# Mutating an antibody Fv against the RNase YbeY

The target was the rRNA maturation RNase YbeY from Candidatus Harrisonbacteria, possibly a single domain of it.

Target sequence: MKYGSVIVTEKKLEAYKKETAALVRRFLRLMGENDGYVEIYLVGNKFMEKNVLSFPAPNDVPRPDIKGKMLGEVYLNPIYIKSKKENFKYMLIHGLLHLLGYDHKRKTDRIVMEQKENELLVLLLDRQHPKKGKRT

Starting Fv, numbered sequentially along each chain (H: heavy, L: light): VH: QVQLQESGPGLVQPSQSLSITCTVSGFSLTDYGVHWVRQSPGKGLEWLGVIYYNGKTNYNAAFISRLSISKDNSKSQVFFKMNSLQTNDTAIYFCVRFRPRPGGLDYWGQGTLVTVSA VL: DVLMTQTPLSLPVSLGDQASISCRSSQTLKNRRGRPRIEWYLQKPGQSPKLLIYKVFFQASGVPDRFSGSGSGTDFTLKISRVEAADLGVYYCFQAFQRPRTFGGGTKLEIK

Computed backbone of the complex, before any changes:
Amino acid sequence: MKYGSVIVTEKKLEAYKKETAALVRRFLRLMGENDGYVEIYLVGNKFMEKNVLSFPAPNDVPRPDIKGKMLGEVYLNPIYIKSKKENFKYMLIHGLLHLLGYDHKRKTDRIVMEQKENELLVLLLDRQHPKKGKRT
Amino acid sequence: QVQLQESGPGLVQPSQSLSITCTVSGFSLTDYGVHWVRQSPGKGLEWLGVIYYNGKTNYNAAFISRLSISKDNSKSQVFFKMNSLQTNDTAIYFCVRFRPRPGGLDYWGQGTLVTVSA
Amino acid sequence: DVLMTQTPLSLPVSLGDQASISCRSSQTLKNRRGRPRIEWYLQKPGQSPKLLIYKVFFQASGVPDRFSGSGSGTDFTLKISRVEAADLGVYYCFQAFQRPRTFGGGTKLEIK
Repeated sequence: MKYGSVIVTEKKLEAYKKETAALVRRFLRLMGENDGYVEIYLVGNKFMEKNVLSFPAPNDVPRPDIKGKMLGEVYLNPIYIKSKKENFKYMLIHGLLHLLGYDHKRKTDRIVMEQKENELLVLLLDRQHPKKGKRT
Repeated sequence: QVQLQESGPGLVQPSQSLSITCTVSGFSLTDYGVHWVRQSPGKGLEWLGVIYYNGKTNYNAAFISRLSISKDNSKSQVFFKMNSLQTNDTAIYFCVRFRPRPGGLDYWGQGTLVTVSA
Repeated sequence: DVLMTQTPLSLPVSLGDQASISCRSSQTLKNRRGRPRIEWYLQKPGQSPKLLIYKVFFQASGVPDRFSGSGSGTDFTLKISRVEAADLGVYYCFQAFQRPRTFGGGTKLEIK
């Protein structure tokens, strides 16, 4: 995959792989990250009891093994997301925005990130899905 | 099928140079780095160095003064050269593909035994 | 260099036993906002090493669920929940986080 890898860590999560890869590719194209590369780990509750964790790539740690610009890693738990009645695609977009430097620590930053999330939902996702869950 | 195969001299005398050719198939050297690892009874597994997809190299500091790794992408070959061999360099030498996504040394050659003996 | 110390050096078991192998690094592996790059390899007699676990926790393709990895900081563990004959051999931990990359000394899993 040009824009990233989707790593399935448990057999039951294989069903999410194709959808995740397609969304990542579309997200990175829309955000102008033509050289961007991300790693998405589909994990279960054994690894984490959370919906999504994001780890932006540090600027000072080279990845000479990777073609393009390593943006970071996202760990996504579809089982947890479903159990909390949250939107899977929304949580993935949220995690990806963190890799691009969006955050929600300050009120003004949260507003900007939420505006971007809503824009992307119109372009990529079903807007009727409720937004739930803790974000990191 | 991903495959790596080492071809080396078998027997080398002390102070001589070692040359090993790693021939790969099932993947492109323009997409994957190749690492070199050796295995000896005295020191177990030792990481020696790497040549990345773009031709840049990185060597274990303990070997940097006498180790050179190069490749020919069009021939699907990686070349390992180590100078000034001594008897404690006797080992099985492996070339290994590194999987950059999500990481790990996922395909190993069969290894080639190099014996350094007077 | 980061020294990776494995214990025990030899682990005799009966088939069906649980097995646990420890790997300790000489330095706290740096937290880079991602998982540490600790890998586990199995070398069966007469074979090359094979990747079992990557990024501390995750089974490589084709690796049974009875293999699990855990740990953080300086202490890392490989567990095998029910040892089978195919699991016998030498297990190596490997850190790919700091240069030079270093292997542990190995743990031989063998029948009592």

The structures and effects described here are all computed predictions, and none has been tested by experiment.

## 1. Position L:37, in CDR-L1

With R to Y at position L:37, the predicted interaction with the target was essentially unaffected. The arginine had formed a salt bridge with target E73, but it also lay against target R63, a like charge. Tyrosine gave up the salt bridge and hydrogen-bonded to R63, while H:R101 picked up target I66. Losing an attraction and a repulsion together may have evened out. The starting design remained the running best.

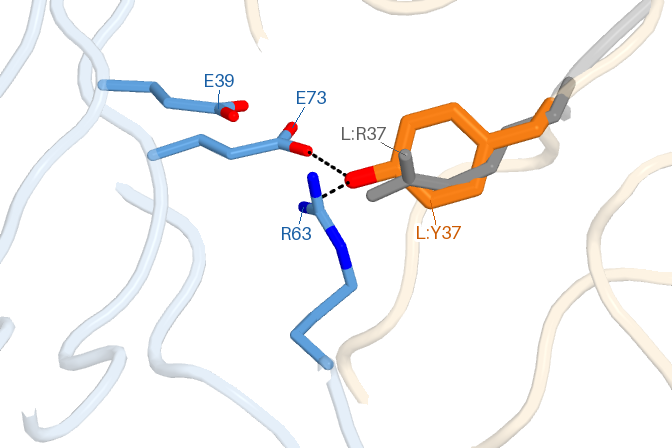
R to Y at position L:37, with the old side chain in gray, the new one in orange, and target E39, R63 and E73 in blue. Throughout, dashed lines are the polar contacts of just the one model drawn; the discussion ignores those that don't recur across predictions.

## 2. Position L:58, in CDR-L2

When we came to F to D at position L:58, predicted binding went down sharply. The phenylalanine had nestled among target T9, Y41, V43, F47 and Y75, a largely aromatic and hydrophobic patch. With aspartate, the Fv could not be placed reliably. A small, charged side chain would both vacate that patch and be costly to bury, so the phenylalanine stayed.

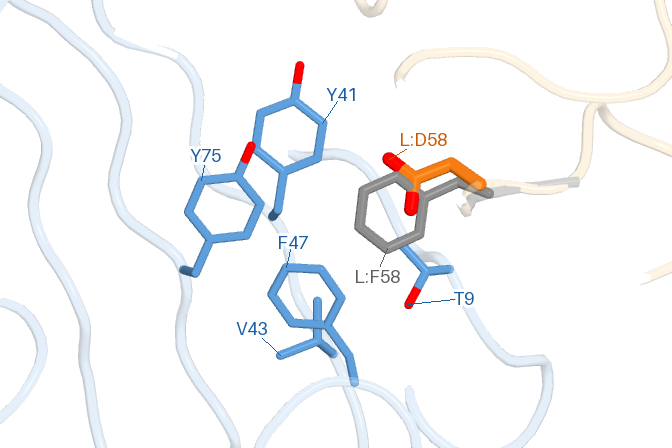
F to D at position L:58, laid onto the earlier design's pose, with target T9, Y41, V43, F47 and Y75.

## 3. Position L:54, in the framework

The variant with Y to I at position L:54 was predicted to bind about as well as the running best. The tyrosine had only grazed target I7 and Y41, and isoleucine made no consistent contact. The ring seemed to contribute little at this stage, but replacing it gained nothing and the mutation was dropped.

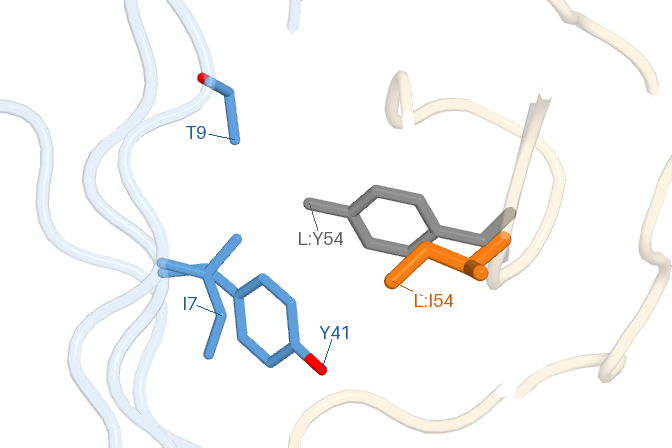
Y to I at position L:54, with target I7, T9 and Y41.

## 4. Position L:54, in the framework

As a result of Y to D at position L:54, predicted affinity decreased. The faint contacts with target I7 and Y41 gave way to an uncertain placement of the whole Fv. Since isoleucine had been tolerated, losing the ring was unlikely to be the reason. More plausibly, a negative charge was unwelcome beside this nonpolar surface, and tyrosine was retained.

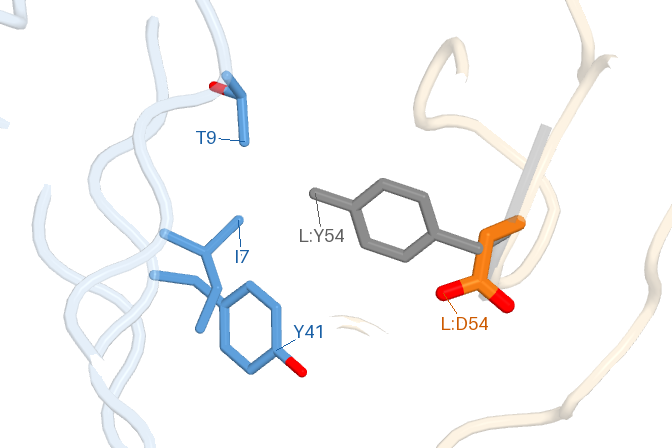
Y to D at position L:54, with target I7, T9 and Y41.

## 5. Position L:35, in CDR-L1

What R to L at position L:35 did was boost predicted binding. Both side chains rested against target Y75, but leucine could offer a hydrocarbon surface without bringing a charge along, which may suit that aromatic neighbourhood better. Meanwhile L:K55 lost its salt bridge to target E39 and its hydrogen bond to target Y41, so the contacts alone did not account for the gain. This variant became the running best.

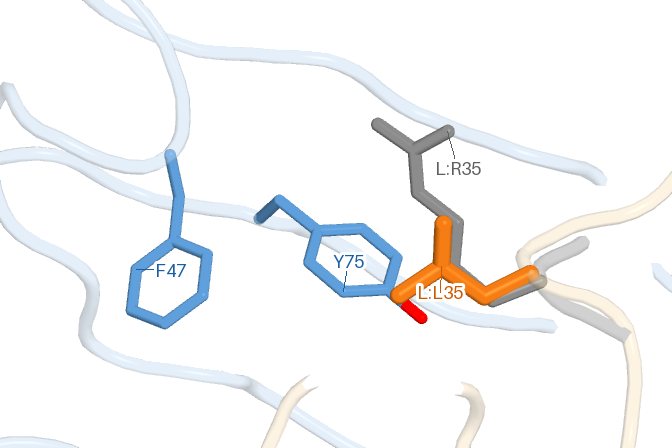
R to L at position L:35, with target F47 and Y75.

## 6. Position H:52, in CDR-H2

Under Y to V at position H:52, the modelled interaction was strongly disfavoured. The tyrosine had lain against P64 and D65 in a target loop, and the valine variant yielded no dependable pose. Aromatic rings pack well against proline, and a short, branched side chain probably could not reach far enough to do that job. The running best kept its tyrosine.

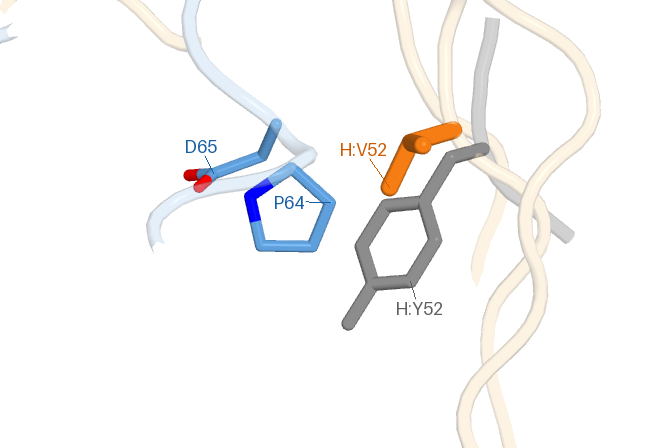
Y to V at position H:52, with target P64 and D65.

## 7. Position H:101, in CDR-H3

With R to W at position H:101, predicted binding stayed put. Arginine had both packed against and hydrogen-bonded to target S5 and Y37. Tryptophan kept the packing and extended it to target E39, but lost the hydrogen bonds. Either the extra surface compensated or those bonds had been worth little, and the mutation was not carried forward.

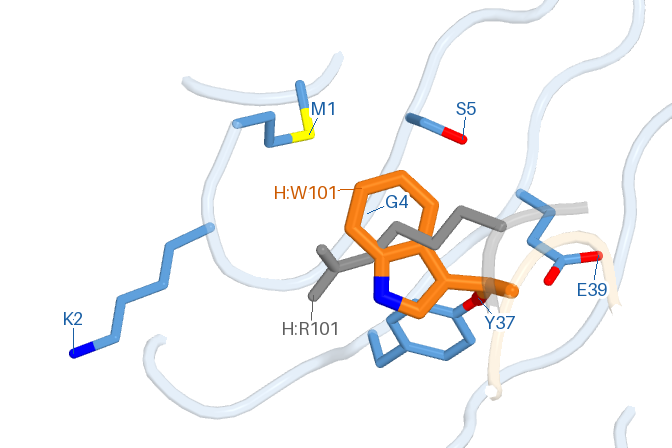
R to W at position H:101, with target residues including S5, Y37 and E39.

## 8. Position H:98, in CDR-H3

The variant with F to R at position H:98 bound about equally in the prediction. The phenylalanine had leaned on target D65, so one might have expected arginine to form a salt bridge there. In fact it found no steady partner on the target. Placing an opposite charge nearby was not enough, and the running best stood.

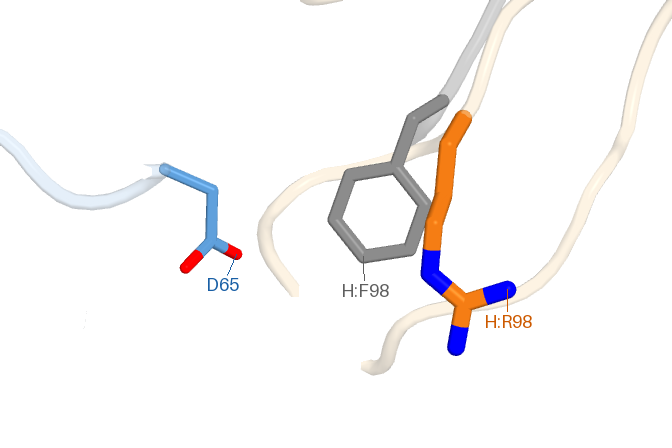
F to R at position H:98, with target D65.

## 9. Position H:101, in CDR-H3

After R to G at position H:101, predicted affinity increased substantially. The side-chain contacts with target S5 and Y37 disappeared, and the glycine backbone instead hydrogen-bonded to target R63 and D65. Next door, H:P100 lost its own backbone bond to R63, while L:Y54 settled against target I7.

Glycine can adopt backbone angles that are difficult for other residues, and it probably let this proline-flanked position fit the target loop more closely. That would also explain why tryptophan, one large side chain in place of another, had brought no gain. This variant became the running best, carrying both L:L35 and H:G101.

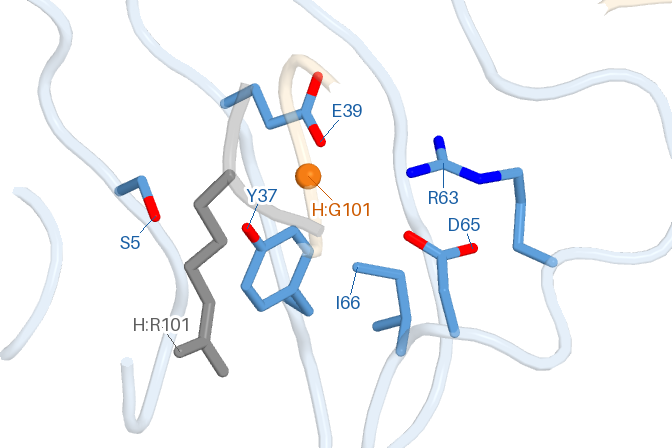
R to G at position H:101, with target residues including S5, Y37, R63 and D65.

## 10. Position H:53, in CDR-H2

Making Y to F at position H:53 basically left predicted binding as it was. Phenylalanine lay along target D65, I66 and K67 just as tyrosine had. The ring evidently supplied the contact and the hydroxyl appeared dispensable, but with no advantage to the swap, tyrosine stayed.

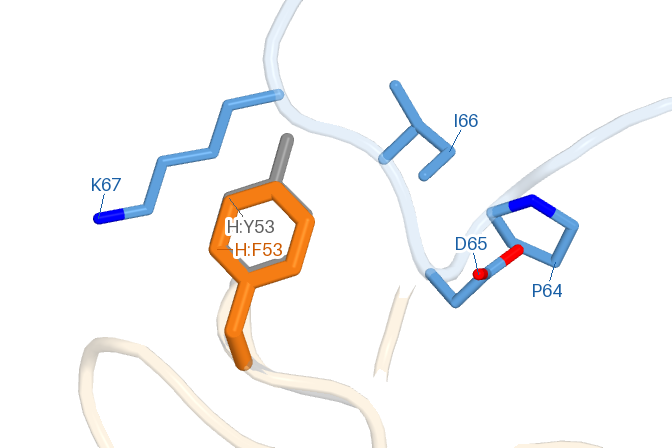
Y to F at position H:53, with target P64, D65, I66 and K67.

## 11. Position H:98, in CDR-H3

Under F to H at position H:98, the computed interaction was little affected. Histidine only brushed target D65, where phenylalanine had packed properly. Together with the arginine variant, this suggested that the contact carried little weight. The running best was unchanged.

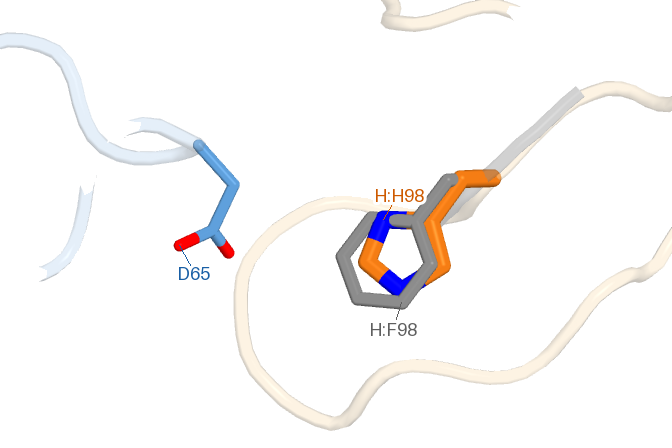
F to H at position H:98, with target D65.

## 12. Position H:100, in CDR-H3

For P to V at position H:100, predicted binding stayed about level. Proline had sat against target D65, whereas valine made only glancing contact with target S5, Y37, D65 and I66. H:G101 also lost its backbone bond to D65, and L:K55 its packing against target Y41. Those losses cost surprisingly little, suggesting that neither contact was essential. Proline was retained.

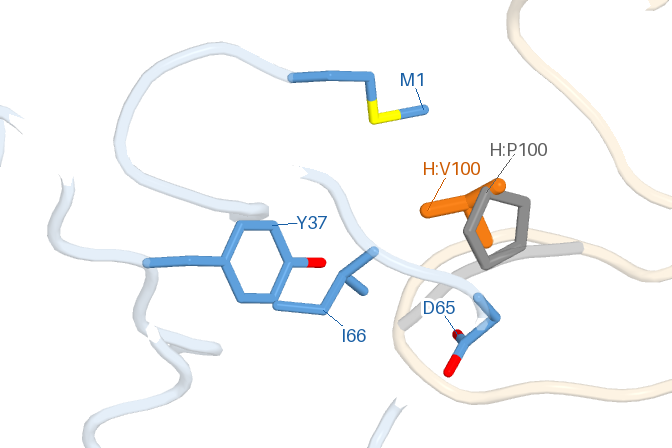
P to V at position H:100, with target M1, Y37, D65 and I66.

## 13. Position L:59, in CDR-L2

The variant with Q to P at position L:59 was expected to bind about as well as the running best. Both residues merely skimmed target T9. Proline restricts the backbone, but at the rim of the interface that seemed neither to help nor to hurt, and the mutation was not kept.

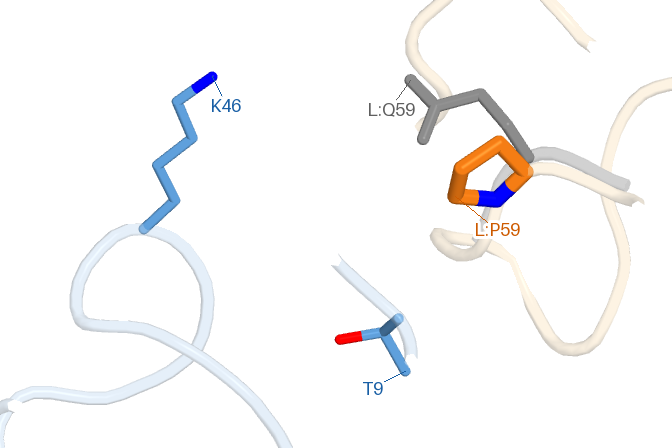
Q to P at position L:59, with target T9 and K46.

## 14. Position L:32, in CDR-L1

With R to I at position L:32, modelled affinity held. Arginine had formed a salt bridge with target D60, and isoleucine made no lasting contact at all. Salt bridges exposed to water often contribute little overall, which may have been the case here. The running best kept the arginine.

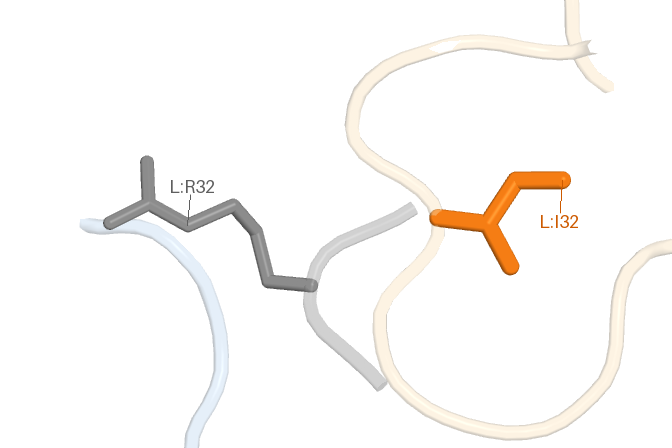
R to I at position L:32, with the old binder laid onto the new pose and no target residue close enough to be drawn.

## 15. Position L:58, in CDR-L2

What F to Y at position L:58 did was greatly reduce predicted binding. Tyrosine still met target T9 and F47, but lost the contacts that phenylalanine had made with target V43 and Y75. L:L35, which in the running best also reached F47, lost that contact too.

The only chemical difference was a hydroxyl, so the patch probably had no room or no partner for a polar group. Together with the aspartate variant, this pointed to a snug, nonpolar site. The mutation was discarded.

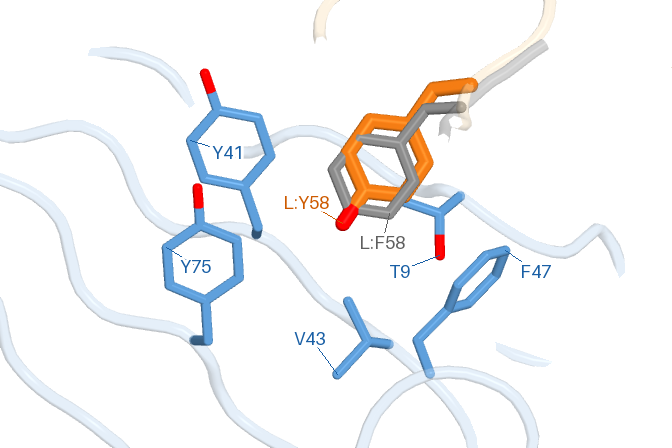
F to Y at position L:58, with target T9, Y41, V43, F47 and Y75.

## 16. Position L:32, in CDR-L1

Under R to N at position L:32, the predicted interaction was again largely unaffected. The salt bridge with target D60 went, asparagine found no regular partner, and L:K55 slipped off target Y41. With polar and nonpolar replacements both tolerated, the salt bridge looked optional. The running best did not change.

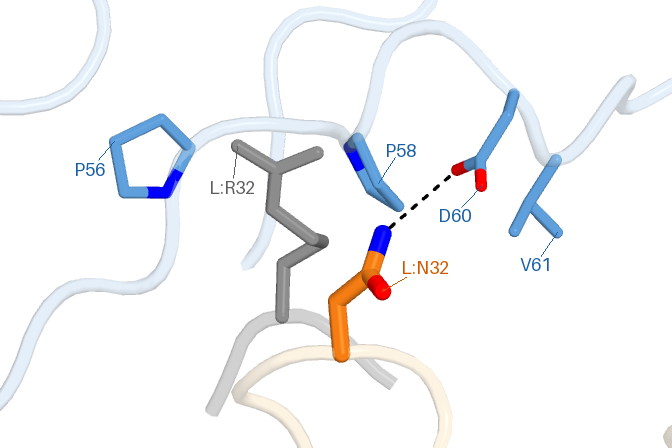
R to N at position L:32, with target P56, P58, D60 and V61.

## The final design and what the target favours

The best design overall was variant 9, combining R to L at position L:35 with R to G at position H:101. It was predicted to bind far better than the starting Fv, with a confidently modelled interface.

Final sequence: VH: QVQLQESGPGLVQPSQSLSITCTVSGFSLTDYGVHWVRQSPGKGLEWLGVIYYNGKTNYNAAFISRLSISKDNSKSQVFFKMNSLQTNDTAIYFCVRFRPGPGGLDYWGQGTLVTVSA VL: DVLMTQTPLSLPVSLGDQASISCRSSQTLKNRRGLPRIEWYLQKPGQSPKLLIYKVFFQASGVPDRFSGSGSGTDFTLKISRVEAADLGVYYCFQAFQRPRTFGGGTKLEIK

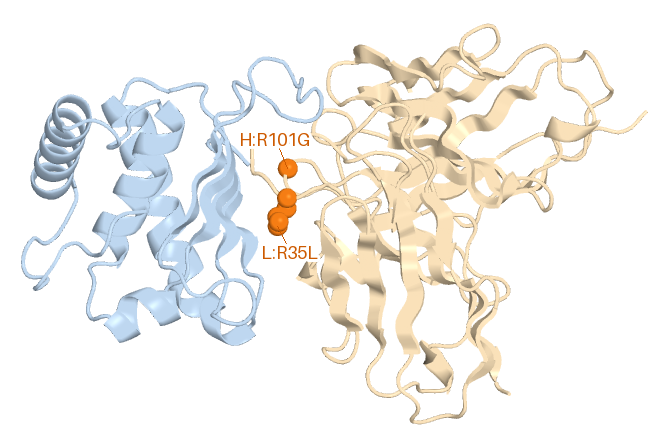
The whole final complex, with the target in pale blue, the binder in pale orange and the side chains that differ from the start as orange spheres.

The predictions favoured a binder that engaged two regions. At the target's hydrophobic patch of T9, V43, F47 and Y75, they favoured phenylalanine at L:58, supported by leucine at L:35. Along the target loop from R63 to K67, they favoured tyrosine at H:52 against P64 and glycine at H:101, with its backbone bonding to R63 and D65. Either aromatic ring tried at H:53 served equally well.

Other contacts were never probed by direct mutation. H:T30 and H:D31 held target K67, H:P102 lay against target I7 and Y41, L:F57 met target F47, and L:K55 paired with target E73. Positions L:32, L:37, L:59, H:98 and H:100 tolerated the replacements tried, without improving.

The changes to avoid, on these predictions, were a charge or even a hydroxyl at L:58, a negative charge at L:54, a short side chain such as valine at H:52, and a return to bulk at H:101. Close nonpolar packing and a well-fitted CDR-H3 backbone appeared to matter more than the salt bridges that were put to the test.